Practice questions on an antibody Fv and a leucine-rich repeat protein

The target is a leucine-rich repeat domain-containing protein, and the sequence shown may be one domain of it.

Target sequence: MKNLLVLIVGCLMVNQTYAQWTAVTDPNFEAFLEANGMGDGIPNNGQVLTANIENVTVLDLPSSAEVSDLTGIEDFSALEFLDFSANNVASVDLSQNTALHFTS

Starting antibody Fv, heavy-chain and light-chain variable domains: VH: EVQLVQSGAEVKKPGESLNISCKASGYYSTVKYIAWVRQLPGKGLEWMGIIDLEDSDIRYSPSFQGQVTISADKSISTAYLQWRSLKASDSAVYYCARFLRRIGLFYLWGRGTLVTVSS VL: QSVLTQPPSVSGAPGQRVTISCAGSSSDIGEDSEVYWYQQLPGTAPKLLIYGNDIRRSGVPDRFSGSKSGTSASLAITGLQAEDEADYYCQSQGSSDDGPAVFGTGTKVTVL

Predicted structure:
Amino acid sequence: MKNLLVLIVGCLMVNQTYAQWTAVTDPNFEAFLEANGMGDGIPNNGQVLTANIENVTVLDLPSSAEVSDLTGIEDFSALEFLDFSANNVASVDLSQNTALHFTS
Amino acid sequence: EVQLVQSGAEVKKPGESLNISCKASGYYSTVKYIAWVRQLPGKGLEWMGIIDLEDSDIRYSPSFQGQVTISADKSISTAYLQWRSLKASDSAVYYCARFLRRIGLFYLWGRGTLVTVSS
Amino acid sequence: QSVLTQPPSVSGAPGQRVTISCAGSSSDIGEDSEVYWYQQLPGTAPKLLIYGNDIRRSGVPDRFSGSKSGTSASLAITGLQAEDEADYYCQSQGSSDDGPAVFGTGTKVTVL
């Protein structure tokens, strides 16, 4: 009884700010983001810093990006314009991208 | 955020050549299309042409076809506007803009390059 | 190059409402076309103010509003302030890929 209460109080006292990471499962999408200053500076680790993508307003993906999976796009919370028409993306979930005006 | 950095003001004489530049730089440098826009003294905005920085594909406004040359250097994210032989009537401010081609929007503008052509 | 018709100037006292009309042919402002607005402060570059007919760009005050009806669009500025003194340009959306950009003739807003 006593040890369980101490653990609960200890957990409630944790008050830290954590870096938020966004998973990017397509290595081509990650490479594009890393090459354009939207990454975490660590190539090919399957993630980027959320802080580096959350203020991006425009993504205009060239055919050379060769993106097939836009997983990670859900954390582009400021995104207004997205064009991936030159890429081979079969499906994408944009339900979290509430600032989007244009998608192709 | 992306910035468009234009080359400095130019004072030229008729018949001289000129090359002015527009560099896409800064954090999140994902610019695909650059448009050039002319503003004559006291006049409105006129688009001149649009270039794809990836492959240098160009669409000129009919009014400017054959009057200027637009080009790009992808390796430094830079577009160029060039004259072979300037005329006094070319005196204007020349803007570059980040162009969102799918919706025809001039999203972000450079500060402009003032070109003065006088004898 | 086609142009959209705007009044050359409008004026108002501080706190008043001004409106700027933007009119085109059906080929320049089609039923499905969108109209954009740019503000050009004296001695500076244009900046995007309104896109998609009525969507304010981030950081644009609520006192700026856009609308479109048929081949006409309008920009309204309420609560007019001295810093609103500028040139304002409308622009029609081109086709989906390569449509021509059609700028308005520009309107100078003067704050009395």
């Amino acid at each position: 009884m006593k040890n369980l209460l101490v653990l609960i109080v200890g957990c409630l006292m944790v008050n830290q700010t954590y870096a938020q990471w966004t998973a990017v499962t397509d290595p081509n999408f990650e490479a594009f983001l890393e090459a354009n200053g939207m990454g975490d500076g660590i190539p090919n680790n399957g993630q980027v810093l959320t802080a580096n993508i959350e203020n991006v307003t425009v993504l205009d993906l060239p055919s050379s990006a060769e993106v097939s999976d836009l997983t990670g796009i859900e954390d582009f919370s400021a995104l207004e314009f997205l064009d991936f028409s030159a890429n081979n993306v079969a499906s994408v979930d944009l339900s979290q991208n509430t600032a989007l005006h244009f998608t192709s | 955020e992306v910035q468009l950095v234009q080359s400095g003001a130019e004072v030229k004489k008729p018949g001289e050549s000129l090359n002015i530049s527009c560099k896409a730089s800064g954090y999140y440098s994902t610019v695909k299309y650059i448009a050039w826009v002319r503003q004559l003294p006291g006049k409105g905005l006129e688009w001149m042409g649009i270039i794809d920085l990836e492959d240098s594909d160009i669409r000129y406004s009919p009014s400017f076809q054959g009057q200027v040359t637009i080009s790009a250097d992808k390796s430094i994210s830079t577009a160029y506007l060039q004259w072979r032989s300037l005329k006094a009537s070319d005196s204007a401010v020349y803007y570059c803009a980040r162009f969102l081609r799918r919706i025809g929007l001039f999203y972000l503008w450079g500060r402009g390059t003032l070109v003065t052509v006088s004898s | 190059q086609s142009v959209l018709t705007q009044p050359p100037s409008v004026s108002g006292a501080p706190g008043q409402r001004v409106t700027i009309s933007c009119a085109g042919s059906s080929s320049d402002i089609g039923e499905d076309s969108e109209v954009y607005w740019y503000q050009q402060l004296p001695g500076t570059a244009p900046k995007l103010l309104i896109y998609g007919n009525d969507i304010r760009r981030s950081g644009v005050p609520d006192r700026f509003s856009g609308s479109k009806s048929g081949t006409s669009a309008s920009l309204a500025i309420t609560g007019l302030q001295a810093e609103d003194e500028a040139d304002y340009y409308c622009q029609s959306q081109g086709s989906s890929d390569d449509g021509p950009a059609v700028f308005g003739t520009g309107t100078k807003v003067t704050v009395l």

Structures and outcomes here are all computed: no measured affinity supports any statement about binding, so each one is a prediction. Residues are numbered sequentially along each chain shown.

1. Q: If the heavy-chain substitution T30N, in CDR-H1, went into the starting design, would the complex with the target be predicted more or less stable?

A: More stable, by a plain margin in the prediction, so Asn30 is carried forward. Thr30 packs against Phe32, Asn36 and Met38 of the target. Asn30 keeps the first two, gives up Met38, and hydrogen-bonds to the backbone of target Asp60. Heavy-chain Arg102 also gains a hydrogen bond to target Ser104. A likely reason is that the polar amide of Asn can use a backbone partner that Thr does not reach.

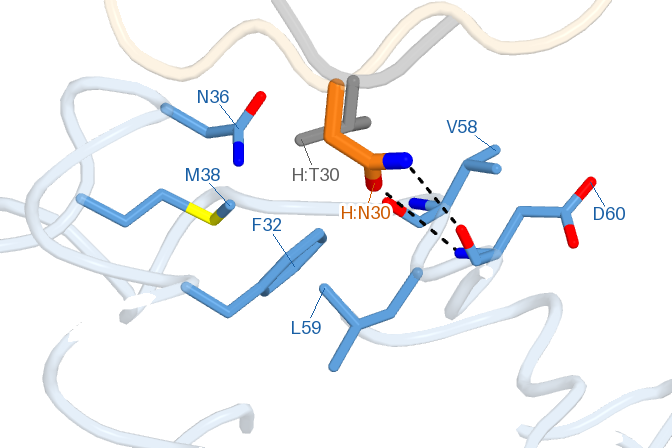
Close-up of heavy-chain T30N with target residues Phe32, Asn36, Met38, Val58, Leu59 and Asp60; the old side chain is gray, the new one orange and the target blue. Only one of the repeated predictions is pictured each time, with dashes for its possible hydrogen bonds; the description keeps to bonds found in a majority of the models.

2. Q: True or false: making heavy-chain K32R (CDR-H1) and E54D (CDR-H2) together gives a binder predicted to be weaker than the working design, which now carries Asn30.

A: False; it is predicted to be a stronger binder, and both substitutions are carried forward. Lys32 rests against target Asp60, while Arg32 also forms a salt bridge with it and reaches target Pro62. Glu54 hydrogen-bonds to target Ser64; Asp54 keeps that bond and packs against Pro62. Light-chain Tyr51 gains a hydrogen bond to target His101. The new salt bridge is a plausible contributor, since Arg is positive and Asp negative, but the pair was tried together, so neither substitution can claim the gain.

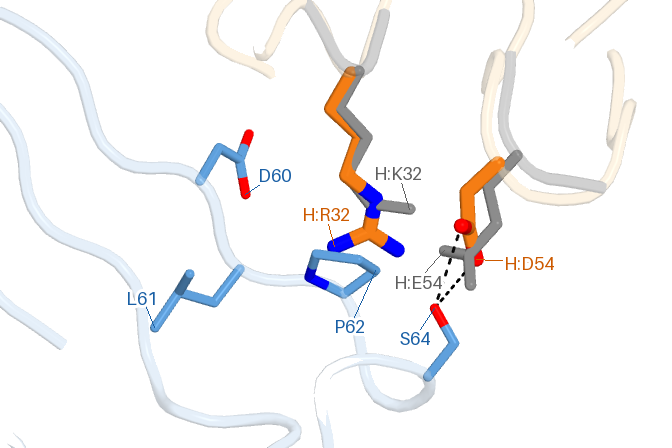
Close-up of heavy-chain K32R and E54D with target residues Asp60, Leu61, Pro62 and Ser64.

3. Q: Does the heavy-chain substitution D54G, in CDR-H2, cost the working design anything in predicted binding to the target?

A: Yes, binding is predicted to be lost, so Asp54 stays. Asp54 packs against target Pro62 and hydrogen-bonds to target Ser64. Gly54 keeps no steady contact with the target. The likely reason is simple: glycine has no side chain with which to replace either interaction.

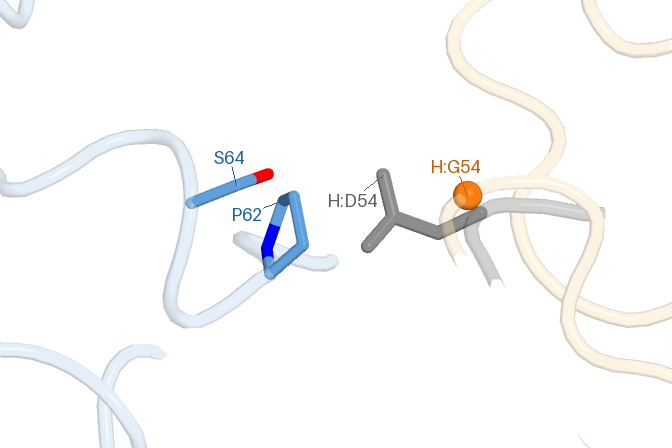
Close-up of heavy-chain D54G with target residues Pro62 and Ser64.

4. Q: Categorise the heavy-chain substitution Y27I, in CDR-H1, by its predicted effect: affinity-enhancing, affinity-reducing or affinity-neutral.

A: Affinity-neutral, as predicted, and the working design keeps Tyr27. The tyrosine only grazes target Gly37, and so does the isoleucine. Exchanging an aromatic side chain for an aliphatic one probably matters little here because the position has so little contact with the target in either form.

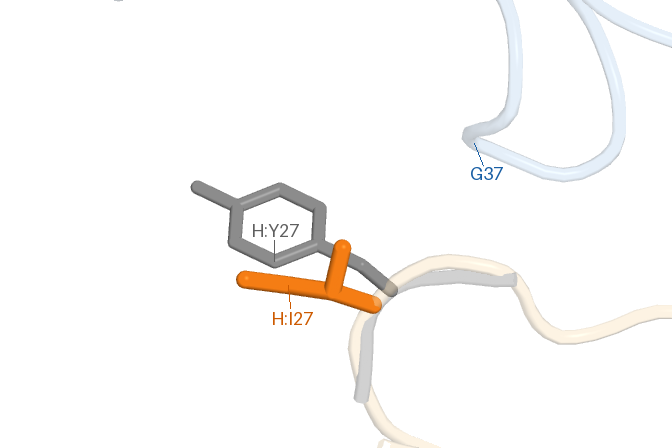
Close-up of heavy-chain Y27I with target residue Gly37.

5. Q: Would you be able to tell me whether the heavy-chain substitution Y107R, in CDR-H3, is predicted to damage the interface between this binder and the target?

A: No damage is predicted; binding likely holds at about the same level, and Tyr107 stays in the working design. Tyr107 hydrogen-bonds to Thr57 and Glu80 of the target and packs against target Val58. Arg107 keeps the Thr57 bond and forms a salt bridge with Glu80, but loses the packing on Val58. The new charge pairing may roughly offset the lost packing.

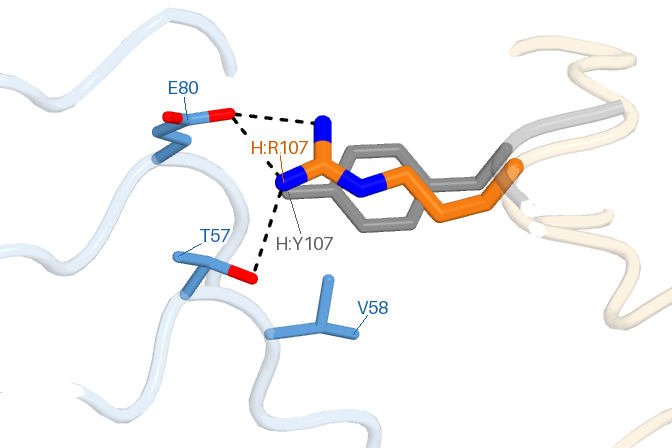
Close-up of heavy-chain Y107R with target residues Thr57, Val58 and Glu80.

6. Q: Is the heavy-chain D54I variant, changed in CDR-H2, predicted to be worse at binding the target than the working design?

A: Yes, it is predicted to be worse, and Asp54 stays again. Ile54 still packs against target Pro62 but no longer hydrogen-bonds to target Ser64. Elsewhere, heavy-chain Arg32 loses its packing on target Asp60, and light-chain Tyr51 loses its hydrogen bond to target His101. An aliphatic side chain cannot form the hydrogen bond to Ser64, which probably accounts for part of the loss.

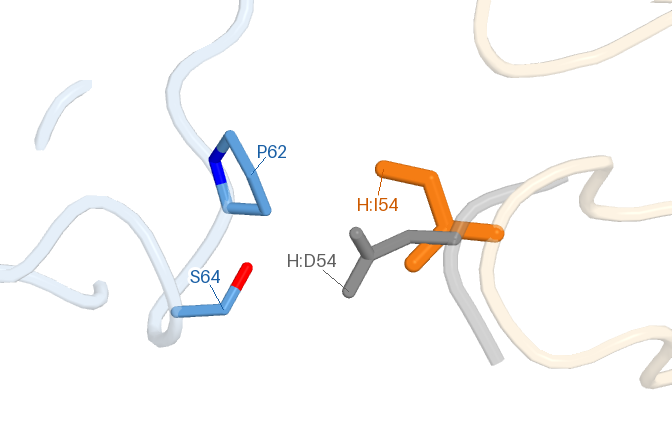
Close-up of heavy-chain D54I with target residues Pro62 and Ser64.

7. Q: If the heavy-chain substitution Y107W, in CDR-H3, went into the working design, would the complex with the target be predicted more or less stable?

A: More stable, according to the prediction, so Trp107 is carried forward. The hydrogen bonds from Tyr107 to target Thr57 and Glu80 disappear, as does the one from light-chain Tyr51 to target His101. Trp107 keeps the packing on target Val58 and adds packing on Glu80. Its larger aromatic surface may more than repay the lost hydrogen bonds.

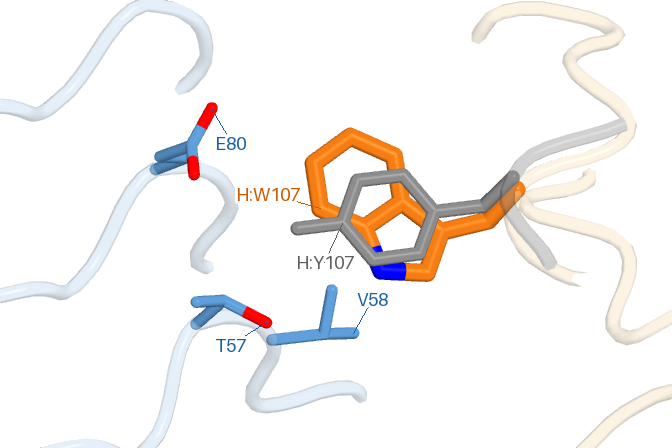
Close-up of heavy-chain Y107W with target residues Thr57, Val58 and Glu80.

8. Q: True or false: the heavy-chain substitution Y28S, in CDR-H1, makes the working design a weaker predicted binder of the target.

A: False; predicted binding barely shifts, and Tyr28 stays in the working design. Tyr28 packs against Met38, Asn52 and Val56 of the target, whereas the much smaller Ser28 makes only slight contact with Asn36, Met38 and Val56. So much lost packing would be expected to cost something, and the contacts do not explain why it does not.

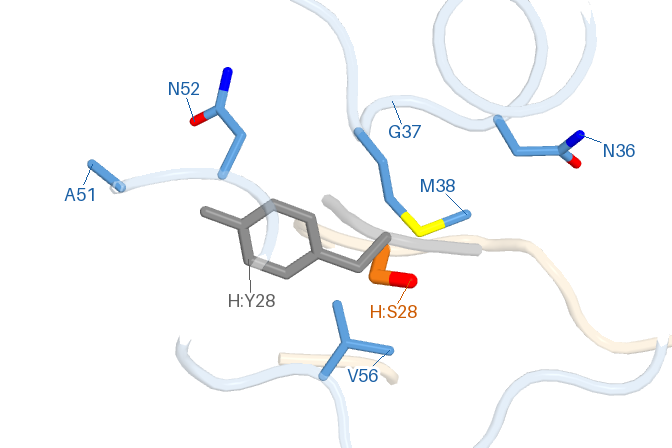
Close-up of heavy-chain Y28S with target residues Asn36, Gly37, Met38, Ala51, Asn52 and Val56.

9. Q: Does the heavy-chain substitution I103F, in CDR-H3, cost the working design anything in predicted binding to the target?

A: Yes, a loss of binding is predicted, and Ile103 stays. Both side chains pack against Phe81 and Phe102 of the target. With Phe103 in place, light-chain Tyr51 gains packing on target Phe102, but heavy-chain Arg102 loses its packing on both phenylalanines. The bulkier ring may disturb its neighbour, Arg102, at a cost greater than the gain.

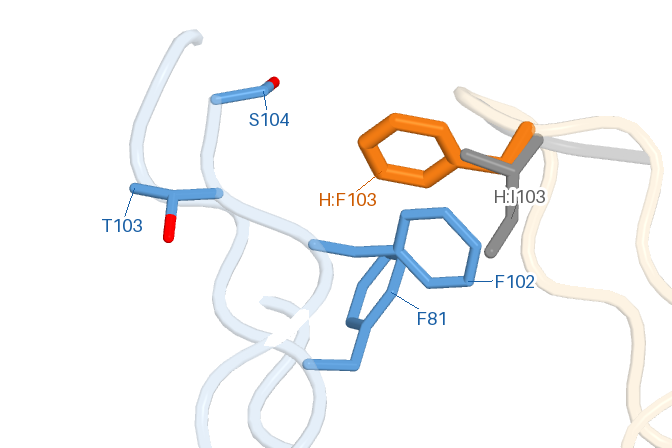
Close-up of heavy-chain I103F with target residues Phe81, Phe102, Thr103 and Ser104.

10. Q: Categorise the heavy-chain substitution L100F, in CDR-H3, by its predicted effect: affinity-enhancing, affinity-reducing or affinity-neutral.

A: Affinity-reducing, with a large predicted loss, so Leu100 stays. Leucine and phenylalanine both pack against target Val58 and Phe81. Heavy-chain Tyr28 even gains a hydrogen bond to the backbone of target Asn52, while heavy-chain Arg102 loses its packing on Phe81. The larger, aromatic ring may fit poorly here, but the listed contacts do not account for so large a drop.

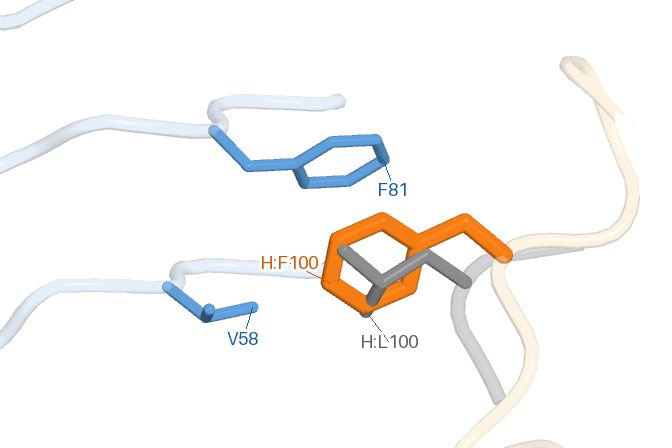
Close-up of heavy-chain L100F with target residues Val58 and Phe81.

11. Q: Would you be able to tell me whether the heavy-chain substitution R32V, in CDR-H1, is predicted to damage the interface between this binder and the target?

A: Yes, binding likely suffers, and the predicted loss is large; Arg32 stays. Arg32 packs against target Asp60 and Pro62, forms a salt bridge with Asp60, and hydrogen-bonds to the backbone of target Leu61. Val32 keeps only the packing on Asp60. Heavy-chain Arg102 also loses its packing on target Phe81. Valine is short and uncharged, so it cannot pair with the acidic Asp60, which is probably much of the problem.

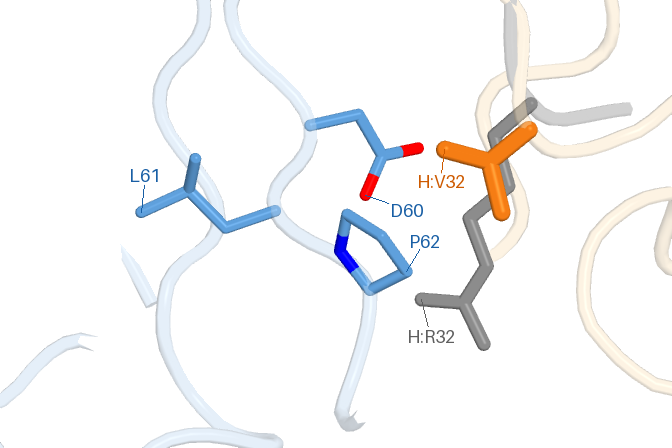
Close-up of heavy-chain R32V with target residues Asp60, Leu61 and Pro62.

12. Q: Is the heavy-chain W107L variant, changed in CDR-H3, predicted to be worse at binding the target than the working design?

A: Yes, it is predicted to be worse, and Trp107 stays. Trp107 packs against target Val58 and Glu80; Leu107 has only a light touch on Val58. Light-chain Glu34 gains a hydrogen bond to target His101, which evidently does not make up the difference in the prediction. Leucine is smaller and not aromatic, so it probably covers too little of this surface.

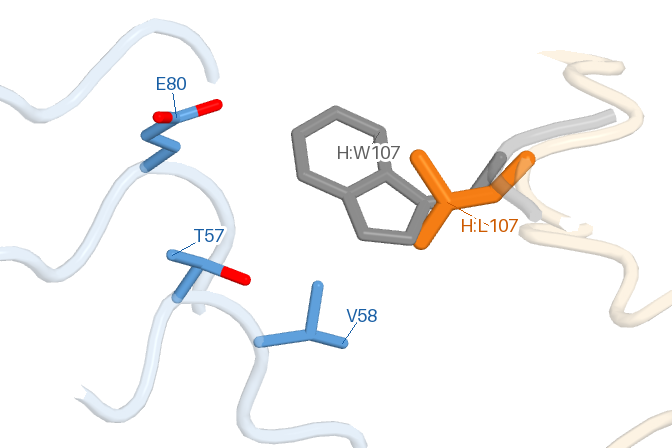
Close-up of heavy-chain W107L with target residues Thr57, Val58 and Glu80.

13. Q: If the heavy-chain substitution L100I, in CDR-H3, went into the working design, would the complex with the target be predicted more or less stable?

A: Less stable, the prediction says, and Leu100 stays. Isoleucine packs against the same target residues as leucine, Val58 and Phe81, and no other contact changes. The two side chains are equally greasy and differ only in where they branch, so shape may matter here, though the contacts themselves do not show why.

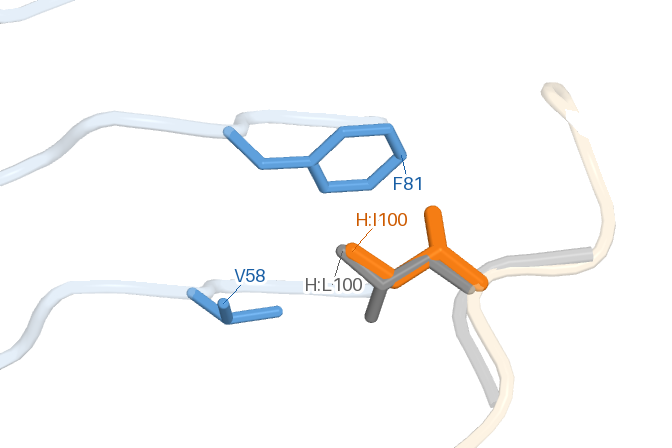
Close-up of heavy-chain L100I with target residues Val58 and Phe81.

14. Q: True or false: the heavy-chain substitution I103M, in CDR-H3, makes the working design a weaker predicted binder of the target.

A: False; predicted binding stays about level, and Ile103 is retained. Met103 packs against target Phe81 and Phe102, just as Ile103 does. Both side chains are hydrophobic and neither is aromatic, which may be why one can stand in for the other.

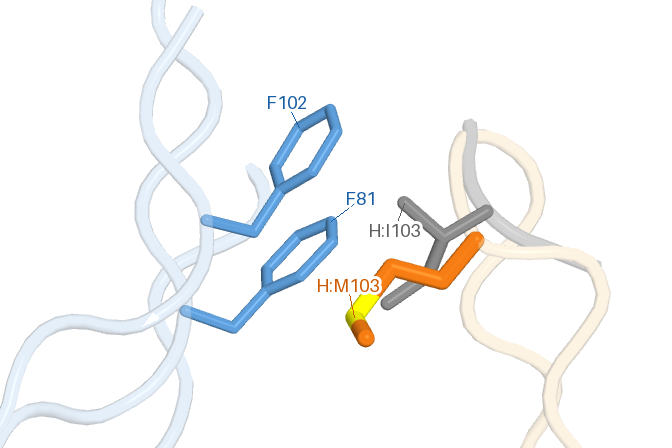
Close-up of heavy-chain I103M with target residues Phe81 and Phe102.

15. Q: Does the substitution Y51I, in the light-chain framework, cost the working design anything in predicted binding to the target?

A: No cost is predicted; binding holds, and Tyr51 stays in the working design. Tyr51 hydrogen-bonds to target Glu80 and packs against target His101. Ile51 keeps the packing but cannot form the hydrogen bond. Light-chain Arg57 now forms a salt bridge with Glu80, which may compensate.

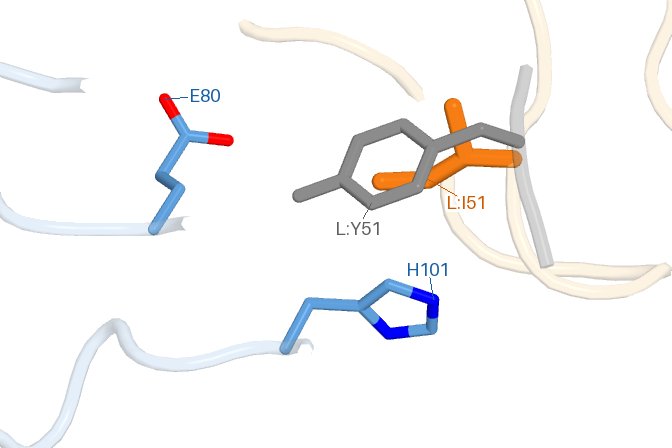
Close-up of light-chain Y51I with target residues Glu80 and His101.

16. Q: Categorise the light-chain substitution I55V, in CDR-L2, by its predicted effect: affinity-enhancing, affinity-reducing or affinity-neutral.

A: Affinity-neutral in the prediction, so Ile55 stays. Isoleucine and valine both pack against target His101. Valine is slightly smaller but equally hydrophobic, and that similarity probably explains the even result.

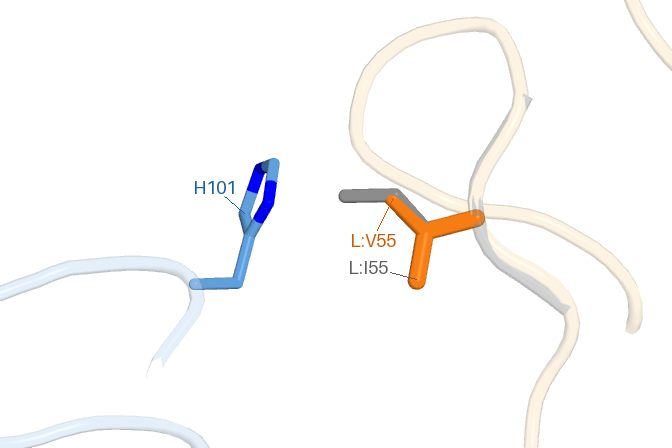
Close-up of light-chain I55V with target residue His101.

The best design overall is the working design as variant 7 left it, with heavy-chain T30N, K32R, E54D and Y107W. It is predicted to bind far better than the starting design.

Final design, heavy-chain and light-chain variable domains: VH: EVQLVQSGAEVKKPGESLNISCKASGYYSNVRYIAWVRQLPGKGLEWMGIIDLDDSDIRYSPSFQGQVTISADKSISTAYLQWRSLKASDSAVYYCARFLRRIGLFWLWGRGTLVTVSS VL: QSVLTQPPSVSGAPGQRVTISCAGSSSDIGEDSEVYWYQQLPGTAPKLLIYGNDIRRSGVPDRFSGSKSGTSASLAITGLQAEDEADYYCQSQGSSDDGPAVFGTGTKVTVL

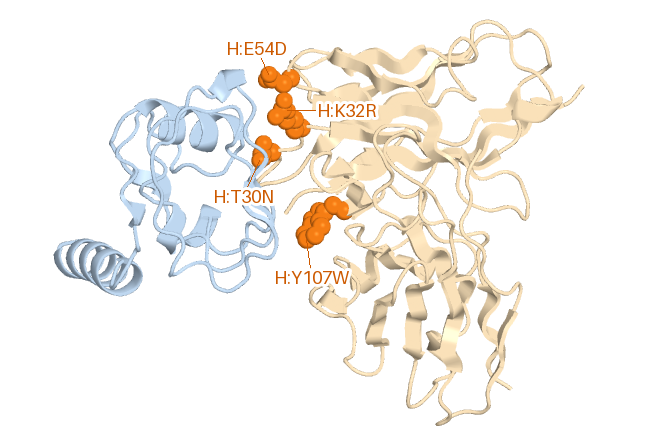
The whole final complex, with the target pale blue, the binder pale orange, and the side chains that differ from the start shown as orange spheres.

What does this target want from a binder? The predictions favor a heavy chain that carries most of the interface. At position 32 they favor a long, positive side chain: Arg pairs with target Asp60, and Val is costly. At position 54 they favor a side chain that can both hydrogen-bond to target Ser64 and touch Pro62, as Asp does; Gly and Ile fall short. Whether Asp beats Glu there, or Arg beats Lys at 32, stays open, because those two changes were made together. At position 30, Asn is preferred to Thr.

In CDR-H3, position 107 favors a broad aromatic side chain over target Val58 and Glu80: Trp is predicted best, Tyr and Arg come out level with each other, and Leu is worse than Trp. Position 100 favors Leu itself, since both Phe and Ile lose. Position 103 accepts Ile or Met against target Phe81 and Phe102, but Phe is best avoided. Heavy-chain Arg102 forms a salt bridge with target Asp83 and was never varied, so keeping it is the cautious choice.

Heavy-chain positions 27 and 28 and light-chain positions 51 and 55 tolerate the substitutions tried, which makes them less promising places to seek large predicted gains.